# Side-chain replacements in a minibinder against a bacterial substrate-binding protein

A tryptophan on a loop of the target, a substrate-binding domain-containing protein from Parasutterella excrementihominis, lay within a broad site of aromatic, aliphatic and polar side chains. A helical minibinder of 75 residues was varied against this site. All structures and binding effects described here were computed by a predictive model, and none was measured in a laboratory.

Target sequence: MTSGNSANVAYQLNVGLSDLGIVFDPFDVSKYEYTRLPWKEDWCVYLRKDDPLAEEPFVTPQMLRDRPLILSAQTRGAGFLKSWFGRSLEELNVVAYFTLINTPKLMVEEGLGLMISFDNLIDLDPNGPLMIKPLAPKLPSATYLIRKKEKVLSRAAQAFHEYLKDYALSAEAAQNN

Starting binder sequence: MSEKLKNLTLDELKAVVDEFLRLMENVSDQLVEAIEDEDLEAAARYLRVLKPLAKIYDRFLEELYEVVKERAEAS

Backbone model:
Amino acid sequence: MTSGNSANVAYQLNVGLSDLGIVFDPFDVSKYEYTRLPWKEDWCVYLRKDDPLAEEPFVTPQMLRDRPLILSAQTRGAGFLKSWFGRSLEELNVVAYFTLINTPKLMVEEGLGLMISFDNLIDLDPNGPLMIKPLAPKLPSATYLIRKKEKVLSRAAQAFHEYLKDYALSAEAAQNN
Amino acid sequence: MSEKLKNLTLDELKAVVDEFLRLMENVSDQLVEAIEDEDLEAAARYLRVLKPLAKIYDRFLEELYEVVKERAEAS
Repeated sequence: MTSGNSANVAYQLNVGLSDLGIVFDPFDVSKYEYTRLPWKEDWCVYLRKDDPLAEEPFVTPQMLRDRPLILSAQTRGAGFLKSWFGRSLEELNVVAYFTLINTPKLMVEEGLGLMISFDNLIDLDPNGPLMIKPLAPKLPSATYLIRKKEKVLSRAAQAFHEYLKDYALSAEAAQNN
Repeated sequence: MSEKLKNLTLDELKAVVDEFLRLMENVSDQLVEAIEDEDLEAAARYLRVLKPLAKIYDRFLEELYEVVKERAEAS
């Protein structure tokens, strides 16, 4: 995800072109009324099961610095991976970028490199050649609903937030059964 | 039942509808932009927001229908 999307959502909200919006981490929510949305996703590495990193419980920036990497084309200029690695992306061995129209799963299957993305981007066959590994330290991945701060929350806004909250509780209960 | 909605005025019910529609429109616009940018990660994320929002809206509409029906029968 690019910081441009969340910045544009915030801009439209701040200038009154919209009343609410969805933003993704990293994003400073402190200036807004916000609700963290309940669905879970985490940054991870997609790798072949025969990769030495398959035996590690977590994957660190140091483990990846000299490895061939596959990234989203739209994260090329994004600062959050730069911060996680402590290096610019130009100092890393990025061998390919994926987009909507190419097949990132096949890139990893063919051994082109290790892909950094969300753990729910690709549905993996448990019997297939790929697996995921969590990152350490974790990259922030929360999704927030934001609106401008107001002194009094309307009854309509309260009812709307209750629907989101009730759904979160129902979804969590179903997931844990 | 529809405890969240029973005491709302018609203007407030309209405002709840507006809250849902504005959010879904915003997320849909971001999804379209992600598709136009060929941004697989962003498109997937916005779909994961939009799908549950659509389900929540569907449930809200069912409850709204019952409230409107009850008010029509009470008059």

In each trial, a script made replacements in the parent, the best design up to that point.

Trial 1. Relative to the starting design, P52K+D58P was predicted to strengthen the association greatly. In the binder's third helix, P52 had packed against target W39 and Y167, whereas K52 kept only W39. Position 58 made no steady contact in either form. Removing a proline may have eased the helix, but another was added nearby, and the contacts did not explain so large a gain. Both replacements were carried forward.

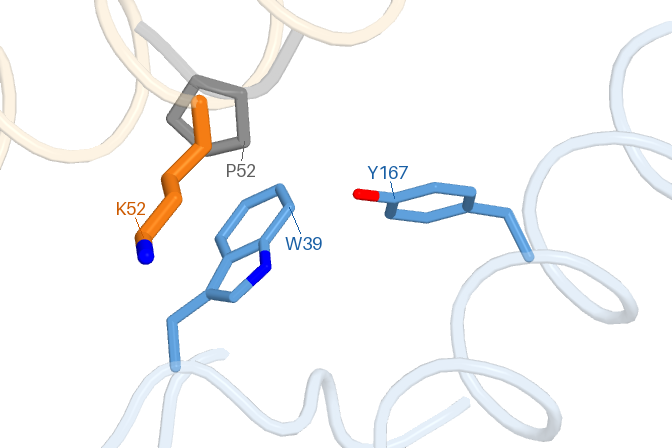
P52K is shown with target W39 and Y167, with the old side chain in gray, the new one in orange and target residues in blue. Dashes in these pictures mark polar contacts in a single prediction; the text counts only contacts that most of the models share.

Trial 2. For L23K+Y46F, the expectation was essentially unchanged binding. In the second helix, K23 retained the packing of L23 against target L20 and F160 but lost G21 and I22. Its hydrocarbon stem probably stood in partly for leucine. F46 kept target F24 and added N5, suggesting that the tyrosine hydroxyl was dispensable. The parent was retained.

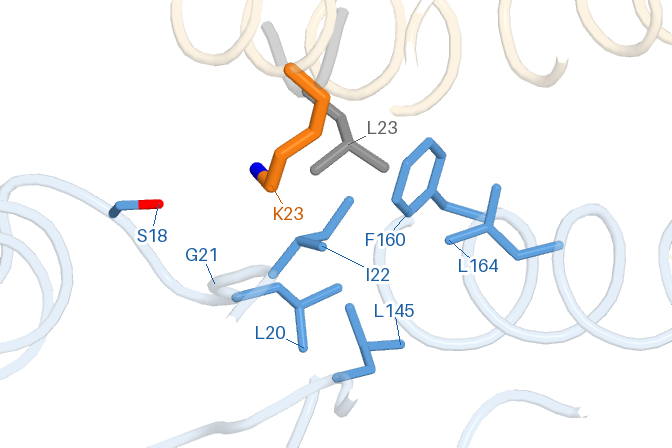
L23K is shown with target L20, G21, I22 and F160.

Trial 3. Within the binder, M1P+D39N+E63T did not appreciably alter predicted affinity. P1 largely gave up the contacts of M1 with target Y163 and D166. On a binder loop, N39 packed against target Q74 as aspartate had, and T63 still touched target Y163 without the former hydrogen bond. These interactions appeared to matter little, and the parent stood.

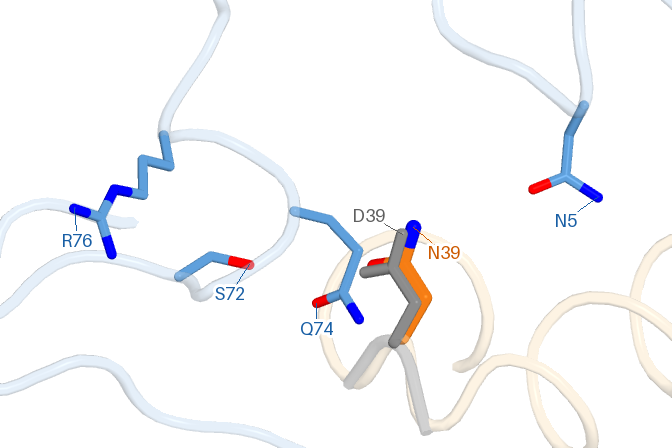
D39N is shown with target N5, S72, Q74 and R76.

Trial 4. When E19T+F60H was introduced, modelled binding declined. Binder E19 had packed against target D19, A157 and F160, despite the like charge of D19, while the shorter T19 reached only F160. H60 stayed against target Y163 and gained a backbone hydrogen bond there, but binder E63 lost its bond to that tyrosine. Reduced packing or a more polar ring may have outweighed any relief of repulsion. The pair was discarded.

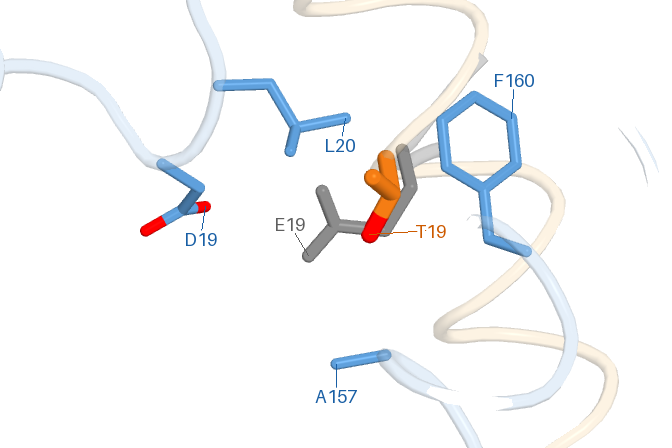
E19T is shown with target D19, L20, A157 and F160.

Trial 5. The binder was altered by R48K+K52F+E63T, and its predicted grip loosened. R48 had formed a salt bridge with target E41 and hydrogen bonds with target N120, whereas K48 only packed against target W39. F52 spread from W39 onto target L37, P38, Y167 and A168, and T63 kept its bond to Y163. E63T had been tolerated in trial 3, so the likelier cause was the added bulk at 52 or the loss of arginine's branched hydrogen-bond donor. The parent was kept.

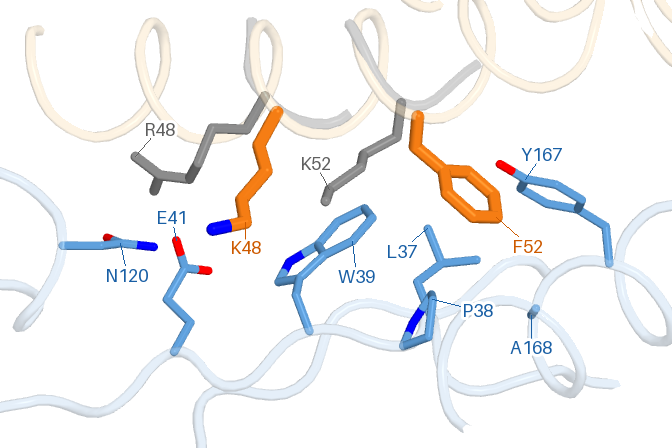
K52F and R48K are shown with target W39, E41, N120 and Y167.

Trial 6. Against the target, V16I+D39Y+E41M made for a worse predicted binder. I16 kept target A156 and F160, and Y39 kept target Q74. Binder E41 had lain among target S72, F98 and F118 while hydrogen bonding to S117. M41 packed more widely, reaching target W43, but lost that bond, which suggested that this largely aromatic pocket also needed a polar partner. None was adopted.

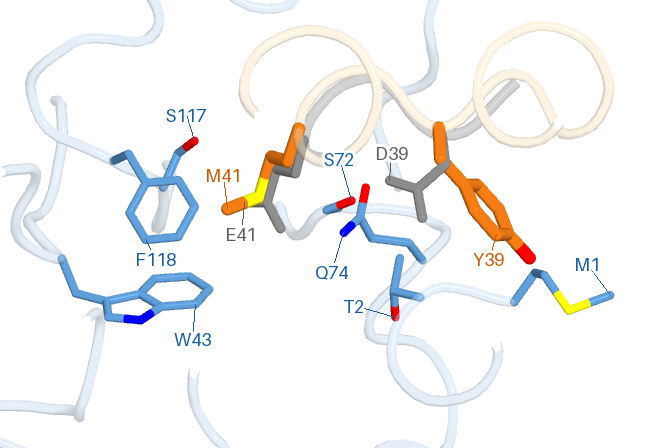
E41M and D39Y are shown with target W43, S72, Q74, S117 and F118.

Trial 7. Relative to the parent, L40Y+E63K left the computed association about the same. Binder L40 had packed against target F98, L100, P104 and L121, while Y40 lay along T99, L100 and I101. Binder E38 lost its backbone bond to L100, and K63 lost steady contact with the target. The ring's new packing may have offset these losses. The parent stood.

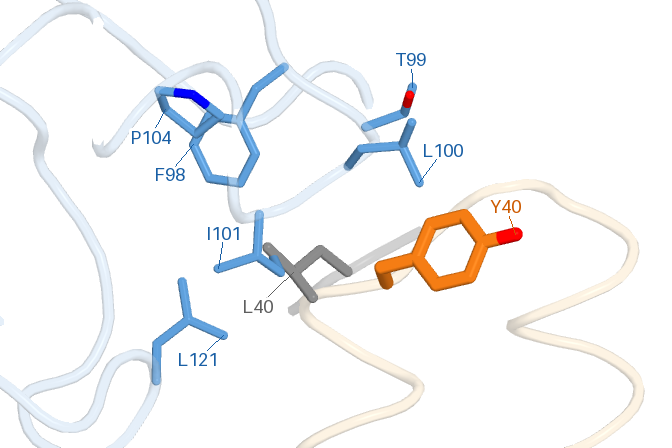
L40Y is shown with target F98, T99, L100, I101, P104 and L121.

Trial 8. For L23W+R59V, the expectation was much weaker binding. W23 kept target L20, I22 and F160, lost G21 and reached L145 and L164, while binder E19 lost packing on target D19 and A157. Position 59 only grazed target Y163 and Y167 in either form. The rigid indole may have crowded a patch that accepted flexible lysine, although valine's poor helix propensity could also have contributed. Both were discarded.

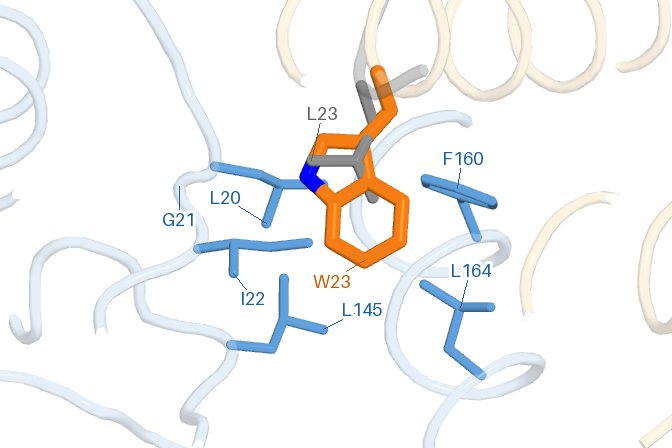
L23W is shown with target L20, I22, L145, F160 and L164.

Trial 9. Within the binder, E41D+L53I sharply decreased predicted affinity. D41 kept the bond to target S117 and the packing on F98 and F118, but no longer reached S72. Position 53 remained marginal, near target I22. Together with trial 6, this hinted that glutamate's length mattered as well as its polarity, though these modest contact changes did not account for the size of the loss. The parent was retained.

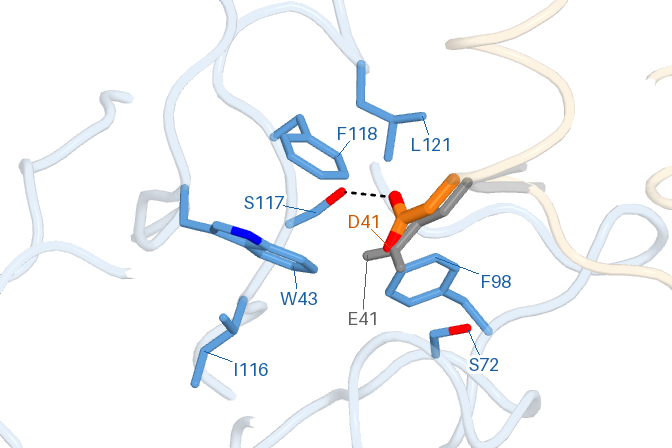
E41D is shown with target S72, F98, S117 and F118.

Trial 10. When V16A+A44H+I56L was introduced, modelled binding improved. Binder A44 had scarcely reached target L121, whereas H44 packed against L121 and N120 and hydrogen bonded to the side chain and backbone of N120. L56 added target Y163 to its contact with Y167, and A16 kept target A156 but lost F160. Better filling at 44 and 56 was a plausible cause, although no replacement was tested alone. All three entered the new parent.

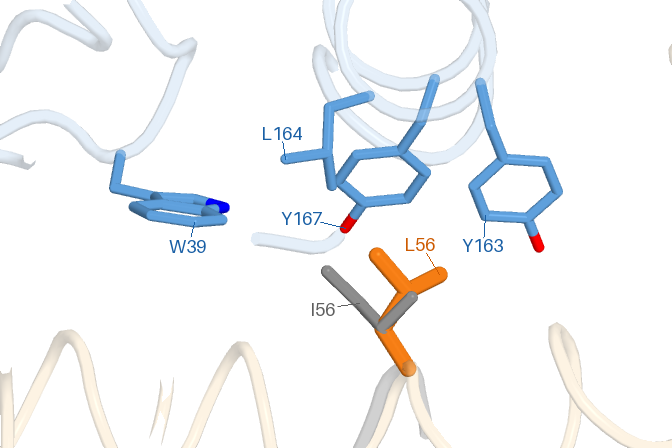
I56L is shown with target W39, Y163, L164 and Y167.

Trial 11. The binder was altered by N7D+E12L+F20H, and its predicted grip loosened drastically. In the parent, N7 had made a backbone hydrogen bond to target R155, E12 a salt bridge with R155, and F20 had packed on target F160. The variant could not be placed reliably on the target, so its contacts were unknown. Losing the charge pair or making the aromatic contact more polar may have been responsible. It was discarded.

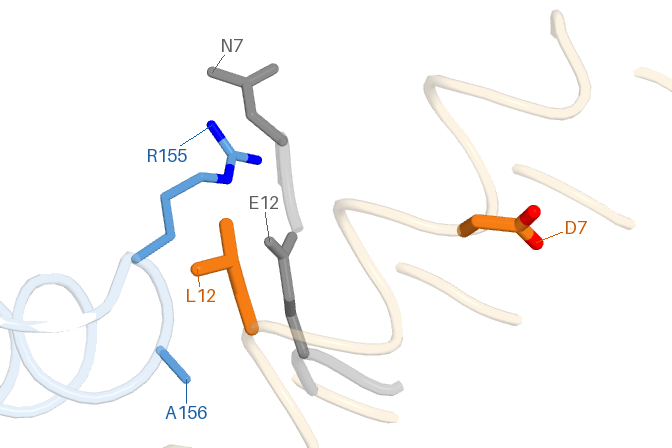
E12L and N7D are shown with target R155 and A156, with the variant superposed on the parent's pose.

Trial 12. Against the target, A34K+H44V+R48E made for a poorer predicted binder. K34 gained a hydrogen bond to target N5, while binder Q30 lost its bonds there. V44 still packed on target N120 and L121 but without hydrogen bonds. E48 lost arginine's salt bridge to target E41 and its bond to the backbone of target K40. As in trial 5, losing R48 accompanied a decline, perhaps because the acidic partner was left unpaired. The parent stood.

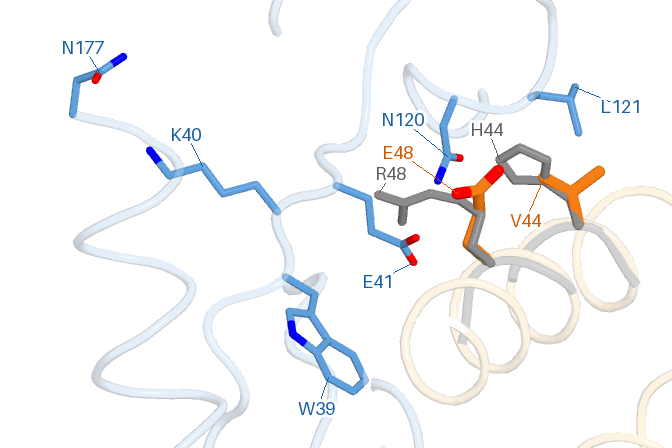
H44V and R48E are shown with target K40, E41, N120 and L121.

Trial 13. Relative to the parent, K4V+L8M+R59N was predicted to weaken the association. In the first helix, V4 kept target A159 but lost the contact of K4 with E162. M8 added target A156 to R155 and A159. N59 remained peripheral, although binder L56 lost its packing on target Y163. Lysine may have suited the acidic surroundings better, and valine and asparagine both favor helices less than the residues they replaced. None was kept.

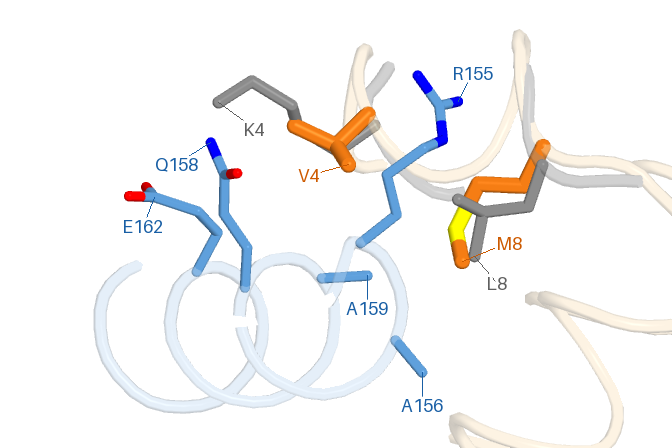
L8M and K4V are shown with target R155, A156, A159 and E162.

Trial 14. For E33D+E38D+K55H, the expectation was little change in binding. The shorter D33 lost the hydrogen bond to target N8. On the binder loop, D38 kept the backbone pairing with target L100 and added bonds to Q74, T99 and the backbone of L100 and I101. Position 55 stayed clear of the target. Gains and losses may have cancelled, and the parent was retained.

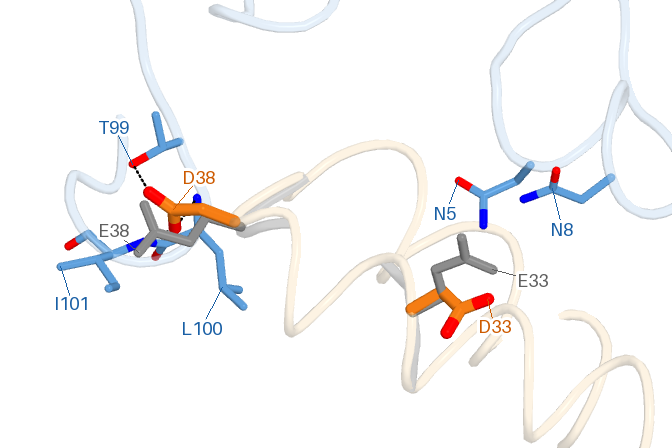
E38D and E33D are shown with target N8, T99, L100 and I101.

Trial 15. Within the binder, H44F+K52G left predicted affinity essentially unaltered. F44 lacked histidine's bonds to target N120, but kept its packing and added target E41 and F118. G52 nearly lost contact with target W39, which binder R48 now touched. A ring at 44 therefore seemed adequate without hydrogen bonds, and lysine at 52 appeared dispensable. The parent stood.

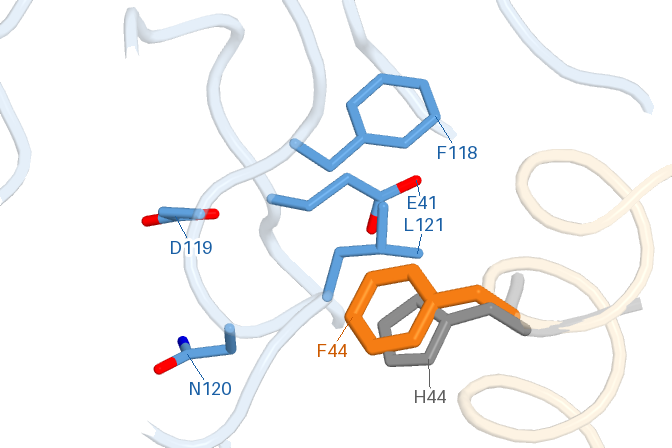
H44F is shown with target E41, F118, N120 and L121.

The best design came from trial 10. It carried V16A+A44H+P52K+I56L+D58P, had a confidently modelled interface and was predicted to bind far better than the starting design.

Final binder sequence: MSEKLKNLTLDELKAAVDEFLRLMENVSDQLVEAIEDEDLEAAHRYLRVLKKLAKLYPRFLEELYEVVKERAEAS

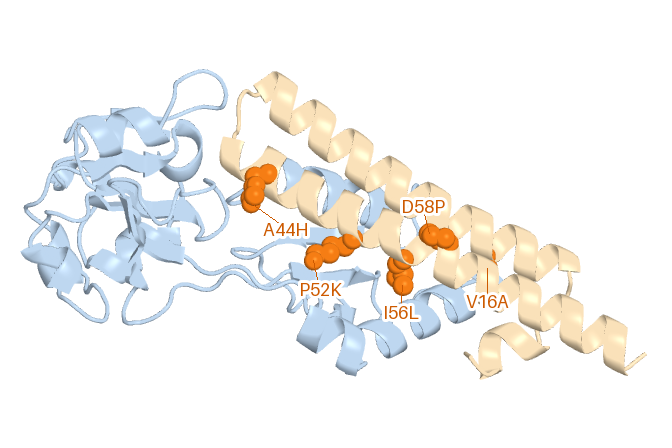
The final complex is shown with the target in pale blue, the binder in pale orange and side chains differing from the start as orange spheres.

Because replacements were always made together, preferences at single positions remained inferences. In the binder's third helix, the predictions favored glutamate at 41 to reach target S117, arginine at 48 to pair with target E41, and a ring at 44 against target N120 and L121. They also favored nonpolar side chains at 40, near target L100, and at 56 and 60, along target Y163. Elsewhere they favored retaining binder K4 beside target E162, E12 opposite target R155, and E19, F20 and a moderately sized side chain at 23 around target F160. Binder positions 39 and 63 appeared permissive. The predictions argued against proline or phenylalanine at 52, tryptophan at 23, a shortened or nonpolar residue at 41, and removal of the salt bridges at 12 and 48. Additional contacts alone did not ensure better predicted binding.